Designing a nanobody against a RelE/ParE family toxin

The target is a bacterial toxin of the RelE/ParE family, part of a type II toxin-antitoxin system.

Target sequence: MSRAYEVEFELSAMKALRRIRRADQQRILRAAHALGDDPRPDGCKKLTGAEGYRVRVGNYRIVYLVEDAVRIVTVTRIGHRREVYDR

Starting nanobody (VHH) sequence: EVQLQASGGGLVQAGGSLRLSCAASGRISINQIDAWFRQAPGKEREFVTAILIFGGSTSYTDSVKGRFTISRDNAKNTVYLEMNSLKPEDTAVYYCATGRVDSSIPPGSEGLYDYWGQGTQVTVSS

Structure prediction before any mutation:
Amino acid sequence: MSRAYEVEFELSAMKALRRIRRADQQRILRAAHALGDDPRPDGCKKLTGAEGYRVRVGNYRIVYLVEDAVRIVTVTRIGHRREVYDR
Amino acid sequence: EVQLQASGGGLVQAGGSLRLSCAASGRISINQIDAWFRQAPGKEREFVTAILIFGGSTSYTDSVKGRFTISRDNAKNTVYLEMNSLKPEDTAVYYCATGRVDSSIPPGSEGLYDYWGQGTQVTVSS
């Protein structure tokens, strides 16, 4: 049976999304929705030195955690691709 | 898990306006749907309006179209109901509710909603 993941947003990620142009918000939300069906799509990358993953959406990246046991994806950050995500 | 706190009710004369708020705790789900229901004395609880958290699609029961507006502030995880041109028949306890979209359950069905606020009284005098 198919087991979709719940996709949730930390409030900080929602605040970041609010500052992004409306058209880009829609594109980002569609990509976040797709993580519910496949939380590790081919274009995702595991973060270096931190827990979680990222996917690119145009000039933006979605940073998220995956909890397989409870089938939850949590979007923790949304930011412009020029920002440093690795440490 | 999710706790909902509804506020903003009160006594108002017919033709008046009120704004209800419902603050929710916790994270925001991408498939979240928020709704207002109401229950008048001696009647069953009825659907008023709902909003999808992303995409912004709304639905309204016919008796409130053009007078009520549902909106949401995602950064505050708060849903609002702006009520204008109030009529005595709008008198009820108003409940906010949150659930997740399910293609097999219509937005007006109480079964779609997992969490409910305690309600806020709206009284419209003639």

Residues are numbered sequentially along each chain, not by an antibody scheme. The site on the target combines strand residues E6 to F9 and T74, loop residue E10, and helical residues L11, M14, K15, R18, L29, R30 and H33. All structures and binding effects here are model predictions, and experiments might show something different.

In the starting design, CDR1 runs alongside the target's strand, with backbone hydrogen bonds from binder I28 to target F9 and from binder I30 to target V7. The binder's R27 and R100 form salt bridges with target E8 and E6, respectively, and its F54 rests against the helices. In the framework, binder D73 pairs with target R18, while binder N74 and A75 lie near target M14 and K15. Each variant is made from, and compared with, the best design so far, called the incumbent.

Changing F to Y at position 54, in CDR2, is predicted to be strongly beneficial. The phenylalanine lies against target F9, M14 and L29, whereas the tyrosine keeps target L29 and shifts toward R30 and H33. Binder S29 also gains a hydrogen bond to the backbone of target V7. A ring with a polar tip plausibly suits this partly polar helix face, although no hydrogen bond from the hydroxyl is seen. This variant becomes the incumbent.

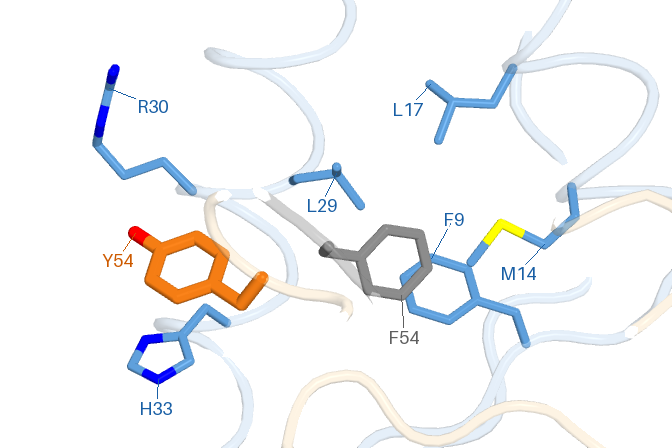
F to Y at position 54 near target F9, M14, L29, R30 and H33, with the old side chain in gray, the new one in orange and target residues in blue. Only one of the repeated predictions is pictured each time, with dashes for its possible hydrogen bonds; only those that persist from model to model count as bonds in the text.

Substituting I to L at position 28, in CDR1, is predicted to be strongly deleterious. The isoleucine packs against target L11 and M14 while its backbone bonds to F9; with leucine, the complex cannot be modelled reliably. The two residues are isomers, so shape is the likely issue: isoleucine branches closer to the backbone and favors an extended strand. I28 stays.

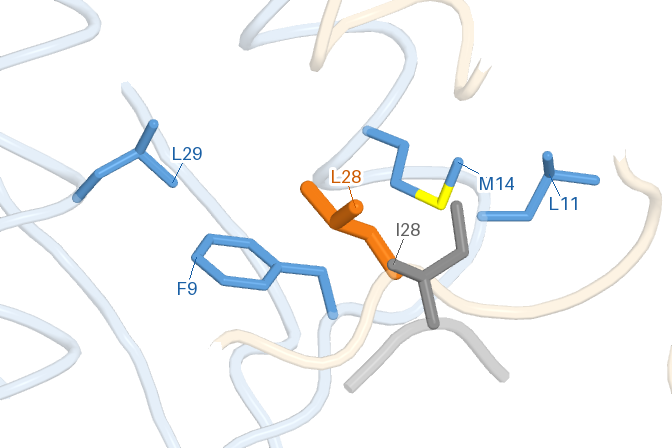
I to L at position 28, with target F9, L11, M14 and L29.

A variant with Y to D at position 54 is predicted to be highly deleterious, and its placement on the target is uncertain. Aspartate might seem a partner for target R30, but it is short and charged, and probably cannot replace a ring spread across target L29, R30 and H33.

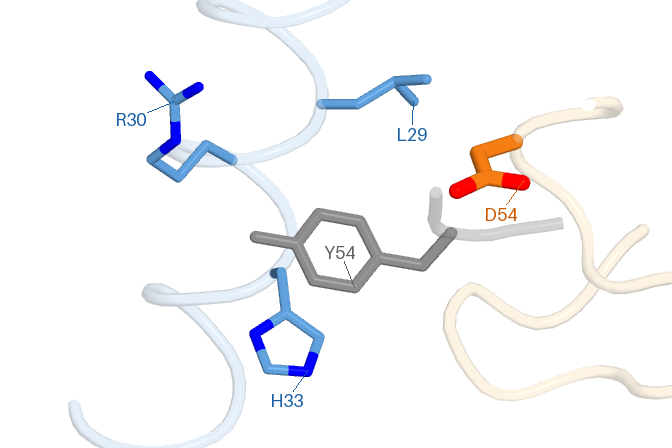
Y to D at position 54, laid onto the earlier design's pose, with target L29, R30 and H33.

Combining I to P at position 28, S to Y at 29, N to G at 31 and Y to H at 54 is predicted to be strongly deleterious. No dependable binding geometry emerges. Proline lacks the backbone NH used in strand pairing, and tyrosine is far bulkier than the serine that bonds to target E6 and V7. Either could matter, but the effects cannot be separated.

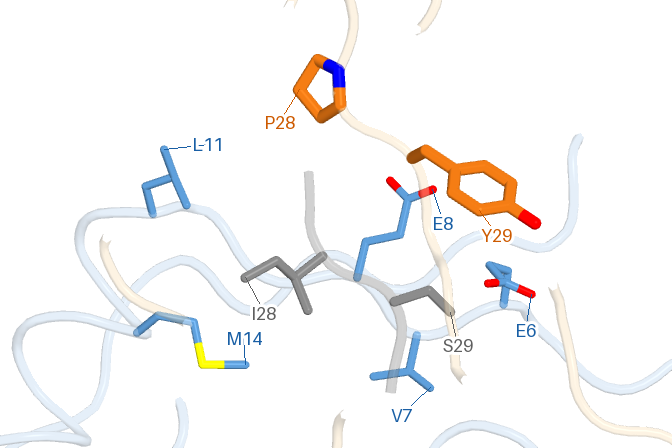
I to P at position 28 and S to Y at 29, laid onto the earlier design's pose, with target E6, V7, E8, L11 and M14.

Another variant carries R to Y at position 27, I to F at 28, S to K at 29 and Y to T at 54, and is predicted to be severely deleterious. It has no reliable pose. The set removes the charge facing target E8 and the ring against the target helix while enlarging two strand-pairing residues, so there are several possible causes.

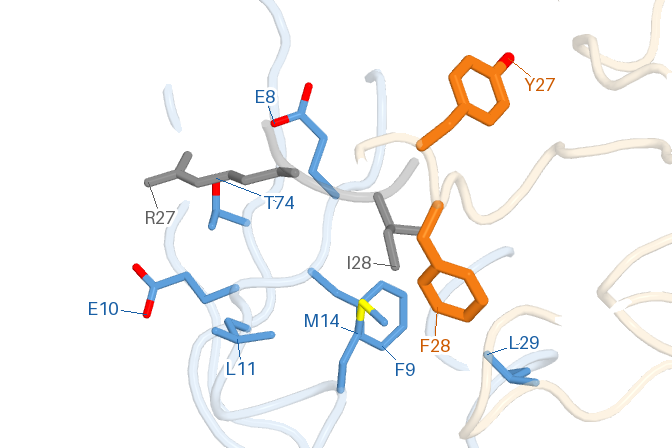
I to F at position 28 and R to Y at 27, with target E8, F9, E10, L11, M14 and T74.

On its own, I to K at position 28 is predicted to be strongly deleterious, leaving the docking uncertain. Lysine brings a flexible, charged chain to the nonpolar surface of target L11 and M14. Like leucine, it also lacks isoleucine's branch next to the backbone, which may be the shared problem.

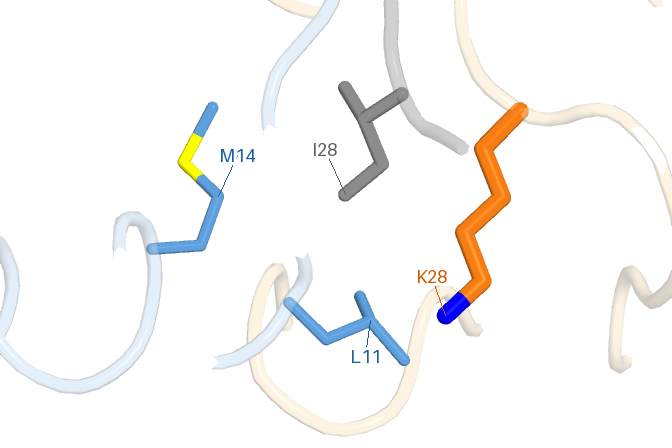
I to K at position 28, laid onto the earlier design's pose, with target L11 and M14.

Together, R to E at position 27, S to F at 29, I to K at 30 and Y to F at 54 are predicted to be highly deleterious. The model finds no convincing complex. Glutamate would be expected to repel target E8, and lysine would put a charge where binder I30 nestles among target V7, F9, L29, A32 and H33. Neither effect is isolated here.

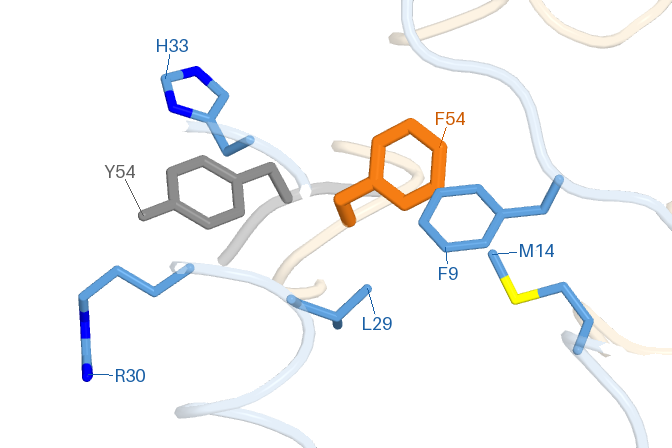
Y to F at position 54, laid onto the earlier design's pose, with target F9, M14, L29, R30 and H33.

In CDR3, R to G at position 100 is predicted to be strongly deleterious. The arginine lies against target E6 and forms a salt bridge with it; without that side chain, the nanobody has no well-defined placement. Losing the charge pair is a likely cause, though glycine may also loosen the loop.

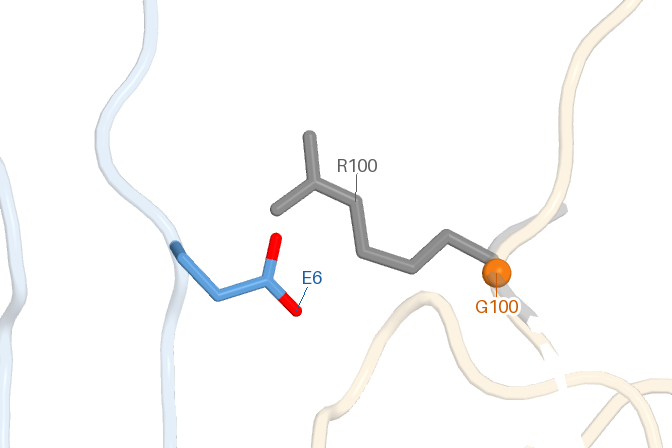
R to G at position 100, with target E6.

The substitution I to M at position 30 is predicted to be deleterious, though less drastically. Methionine keeps the backbone bond to target V7 and touches the same target residues as isoleucine. Elsewhere, binder I28 loses target L11, binder S29 loses its bond to the target V7 backbone, and binder R100 packs less against target E6, while binder A75 gains contact with target R18. The longer, unbranched chain seems to fit at the cost of nudging its neighbors out of place. The incumbent is unchanged.

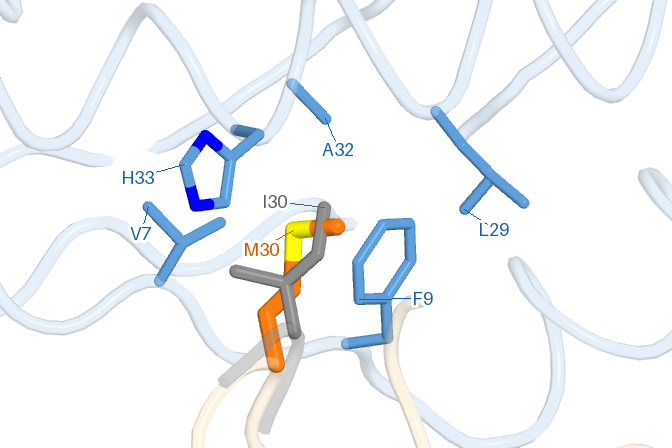
I to M at position 30, with target V7, F9, L29, A32 and H33.

With Y to I at position 54, the effect is predicted to be strongly deleterious, and no trustworthy pose remains. Hydrophobicity alone is evidently insufficient here: isoleucine probably lacks the reach and flat face needed to cover target L29, R30 and H33.

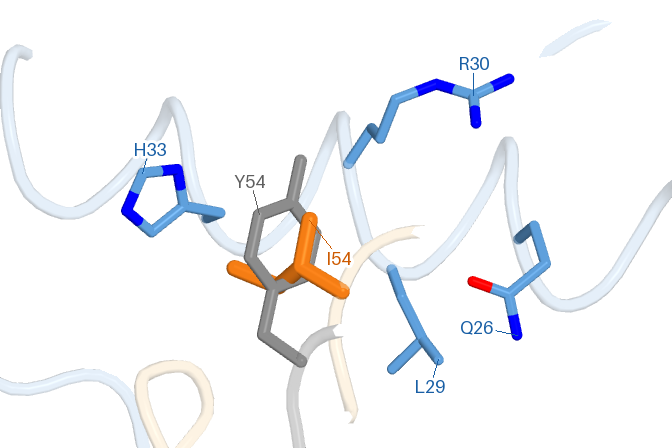
Y to I at position 54, with target Q26, L29, R30 and H33.

A variant joining R to Y at position 27, I to T at 28, S to F at 29 and Y to F at 54 is predicted to be severely deleterious. Its binding mode is unresolved. Threonine keeps the branching at position 28 but offers less nonpolar surface to target L11 and M14. With the neighbors altered and the earlier tyrosine gain reversed, its own contribution is unknown.

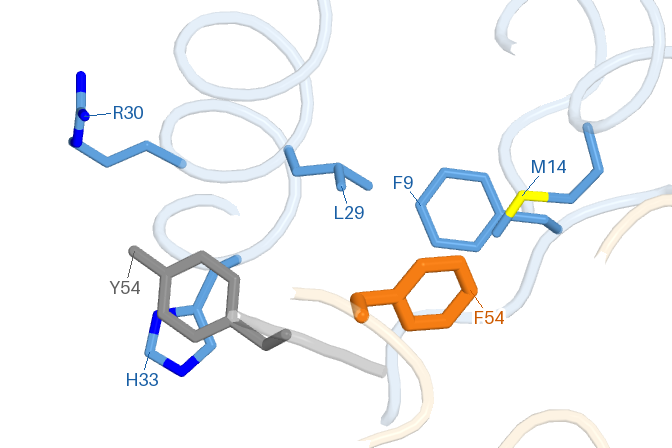
Y to F at position 54, laid onto the earlier design's pose, with target F9, M14, L29, R30 and H33.

Taken alone, R to Y at position 27 is predicted to be strongly deleterious, again without a reliable complex. The arginine lies along target E8, F9 and T74, making a salt bridge to E8 and a hydrogen bond to T74. Tyrosine can pack and donate a hydrogen bond but has no positive charge, which suggests that the charge matters. This substitution could by itself account for the setbacks in both combinations that contain it.

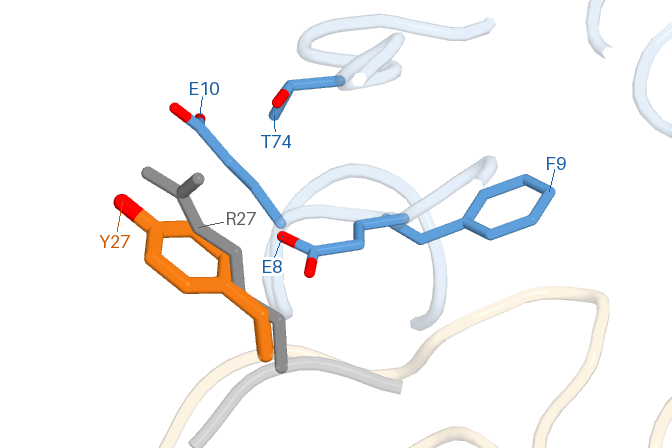
R to Y at position 27, with target E8, F9, E10 and T74.

Changing I to F at position 53, in CDR2, is predicted to be beneficial. The isoleucine has no persistent contact with the target, but phenylalanine reaches target F9, M14 and L29, the same hydrophobic patch that binder F54 covers in the starting design. Neighboring rings now cover both that patch and the helix face beside it. This apparently outweighs the loss of the bond from binder S29 to the target V7 backbone, and the variant becomes the incumbent.

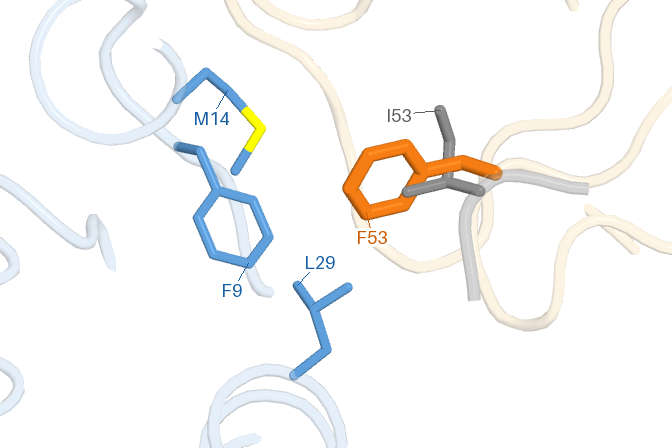
I to F at position 53, with target F9, M14 and L29.

The substitution V to P at position 101, in CDR3, is predicted to be strongly deleterious. The pose becomes uncertain even though the valine makes no steady target contact, so contacts do not explain the result. An indirect effect on the adjacent binder R100 is possible.

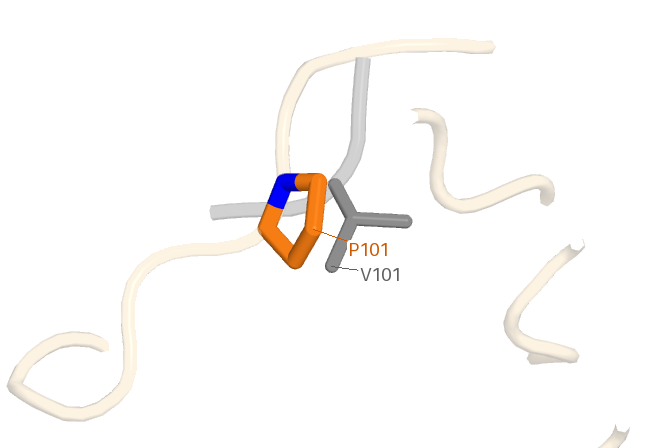
V to P at position 101, with no target residue close enough to be drawn.

Making I to P at position 33, Y to I at 54, V to S at 101 and D to S at 102 together is predicted to be highly deleterious. The complex cannot be placed with confidence. Of the replaced residues, only binder Y54 consistently touches the target. Its change to isoleucine is already damaging alone, so little can be learned about the others.

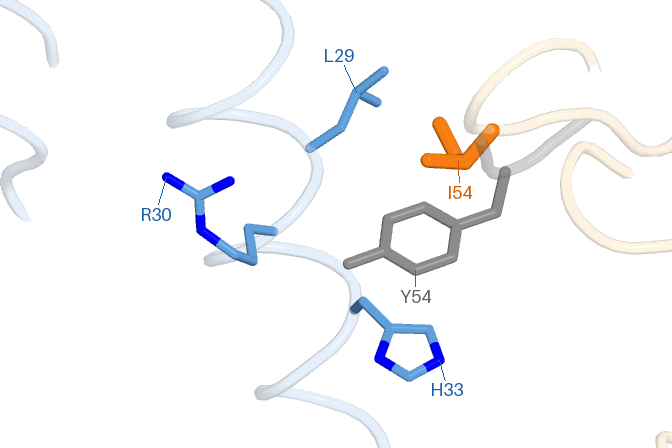
Y to I at position 54, laid onto the earlier design's pose, with target L29, R30 and H33.

At the edge of the CDR1 contact, N to D at position 31 is predicted to be neutral. The asparagine only grazes target E6 and H33, while aspartate packs against target R3 and forms a salt bridge. A peripheral charge pair may gain little over contact with water, and nearby target E6 could offset it. The incumbent keeps N31.

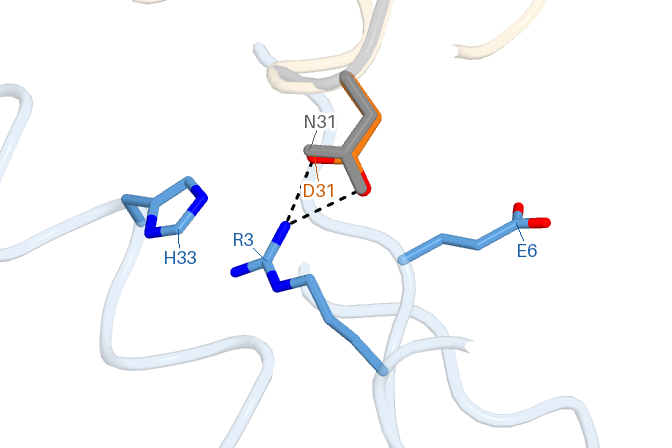
N to D at position 31, with target R3, E6 and H33.

A variant with L to I at position 52, V to P at 101, D to S at 102 and I to G at 105 is predicted to be beneficial, and becomes the incumbent. None of these positions holds a steady contact with the target before or after. The gain may come from the conformation of CDR2 or CDR3, and no single substitution can be credited. Proline at 101, damaging alone, is accommodated in this company, so its effect appears to depend on the surrounding sequence.

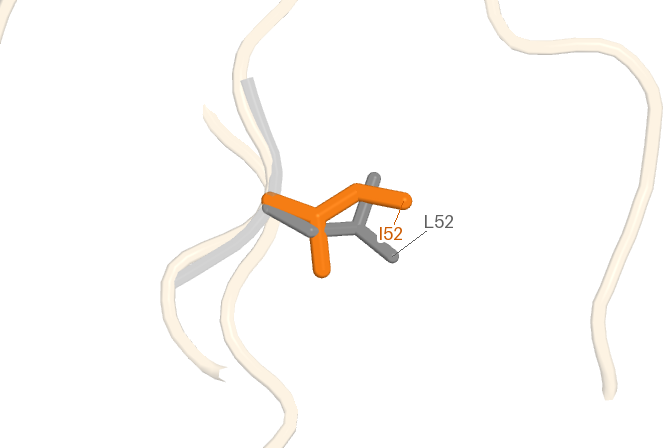
L to I at position 52, with no target residue close enough to be drawn.

In this new background, Y to I at position 54 is still predicted to be strongly deleterious. This time the contacts can be read: isoleucine retains target H33 but loses L29 and R30. That supports the idea that a broad ring is needed to span the helix face, even with binder F53 alongside.

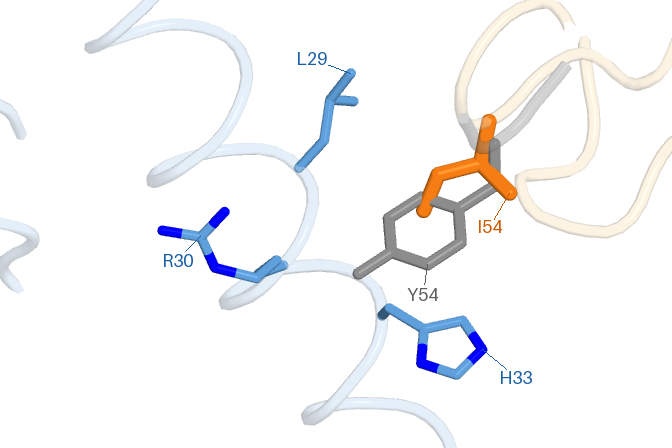
Y to I at position 54, with target L29, R30 and H33.

Changing I to H at position 28 is predicted to be severely deleterious, with no credible docking. The isoleucine packs against target M14 and pairs its backbone with F9. Histidine is flatter, more polar and unbranched beside the backbone, consistent with a position that depends on isoleucine's particular shape.

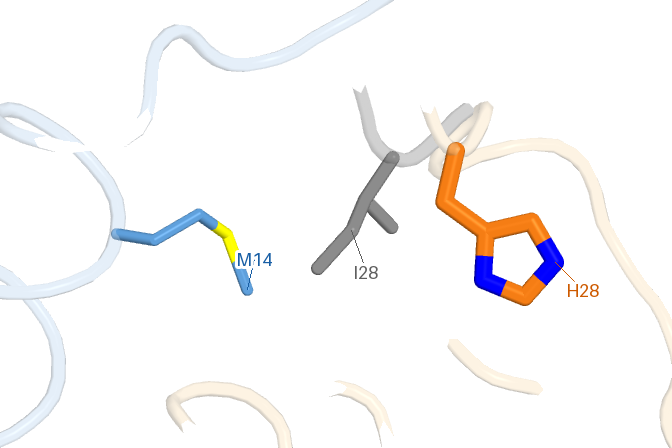
I to H at position 28, with target M14.

The best design overall carries F to Y at position 54, I to F at 53, and the group of L to I at 52, V to P at 101, D to S at 102 and I to G at 105. It is predicted to be a large improvement on the start, and its interface is modelled with confidence.

Final sequence: EVQLQASGGGLVQAGGSLRLSCAASGRISINQIDAWFRQAPGKEREFVTAIIFYGGSTSYTDSVKGRFTISRDNAKNTVYLEMNSLKPEDTAVYYCATGRPSSSGPPGSEGLYDYWGQGTQVTVSS

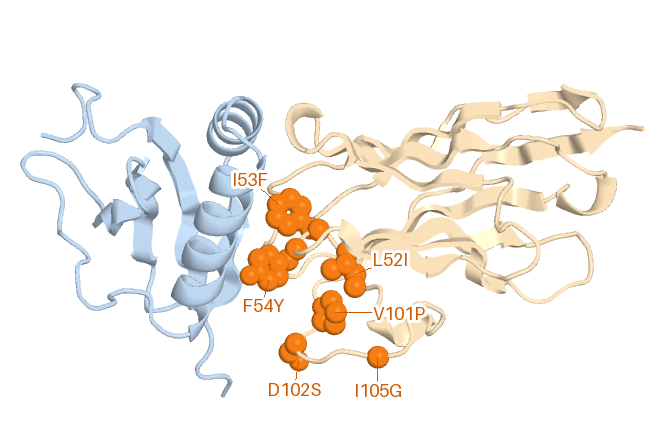
The whole final complex, with the target in pale blue, the binder in pale orange and side chains that differ from the start as orange spheres.

Against this target, the predictions favor a CDR1 that pairs its backbone with target V7 and F9, with isoleucine at binder positions 28 and 30. Between them sits a small serine, which bonds to the target V7 backbone in the final design but is never varied alone. They favor arginine at both ends of the acidic stretch: in the final complex, binder R27 pairs with target E8 and E10, and binder R100 with target E6 and E8. In CDR2 they favor two aromatic rings, phenylalanine at 53 against target F9, M14 and L29, and tyrosine at 54 across target L29, R30 and H33. The framework contacts of binder D73, N74 and A75 with target R18, M14 and K15 persist but are untested.

The changes to avoid, by these predictions, are removing either arginine, putting a nonaromatic residue at 54, and replacing the isoleucines at 28 and 30, even with similar hydrophobic residues. An added salt bridge from position 31 brings no predicted advantage, and loop substitutions away from the interface are best judged in combination.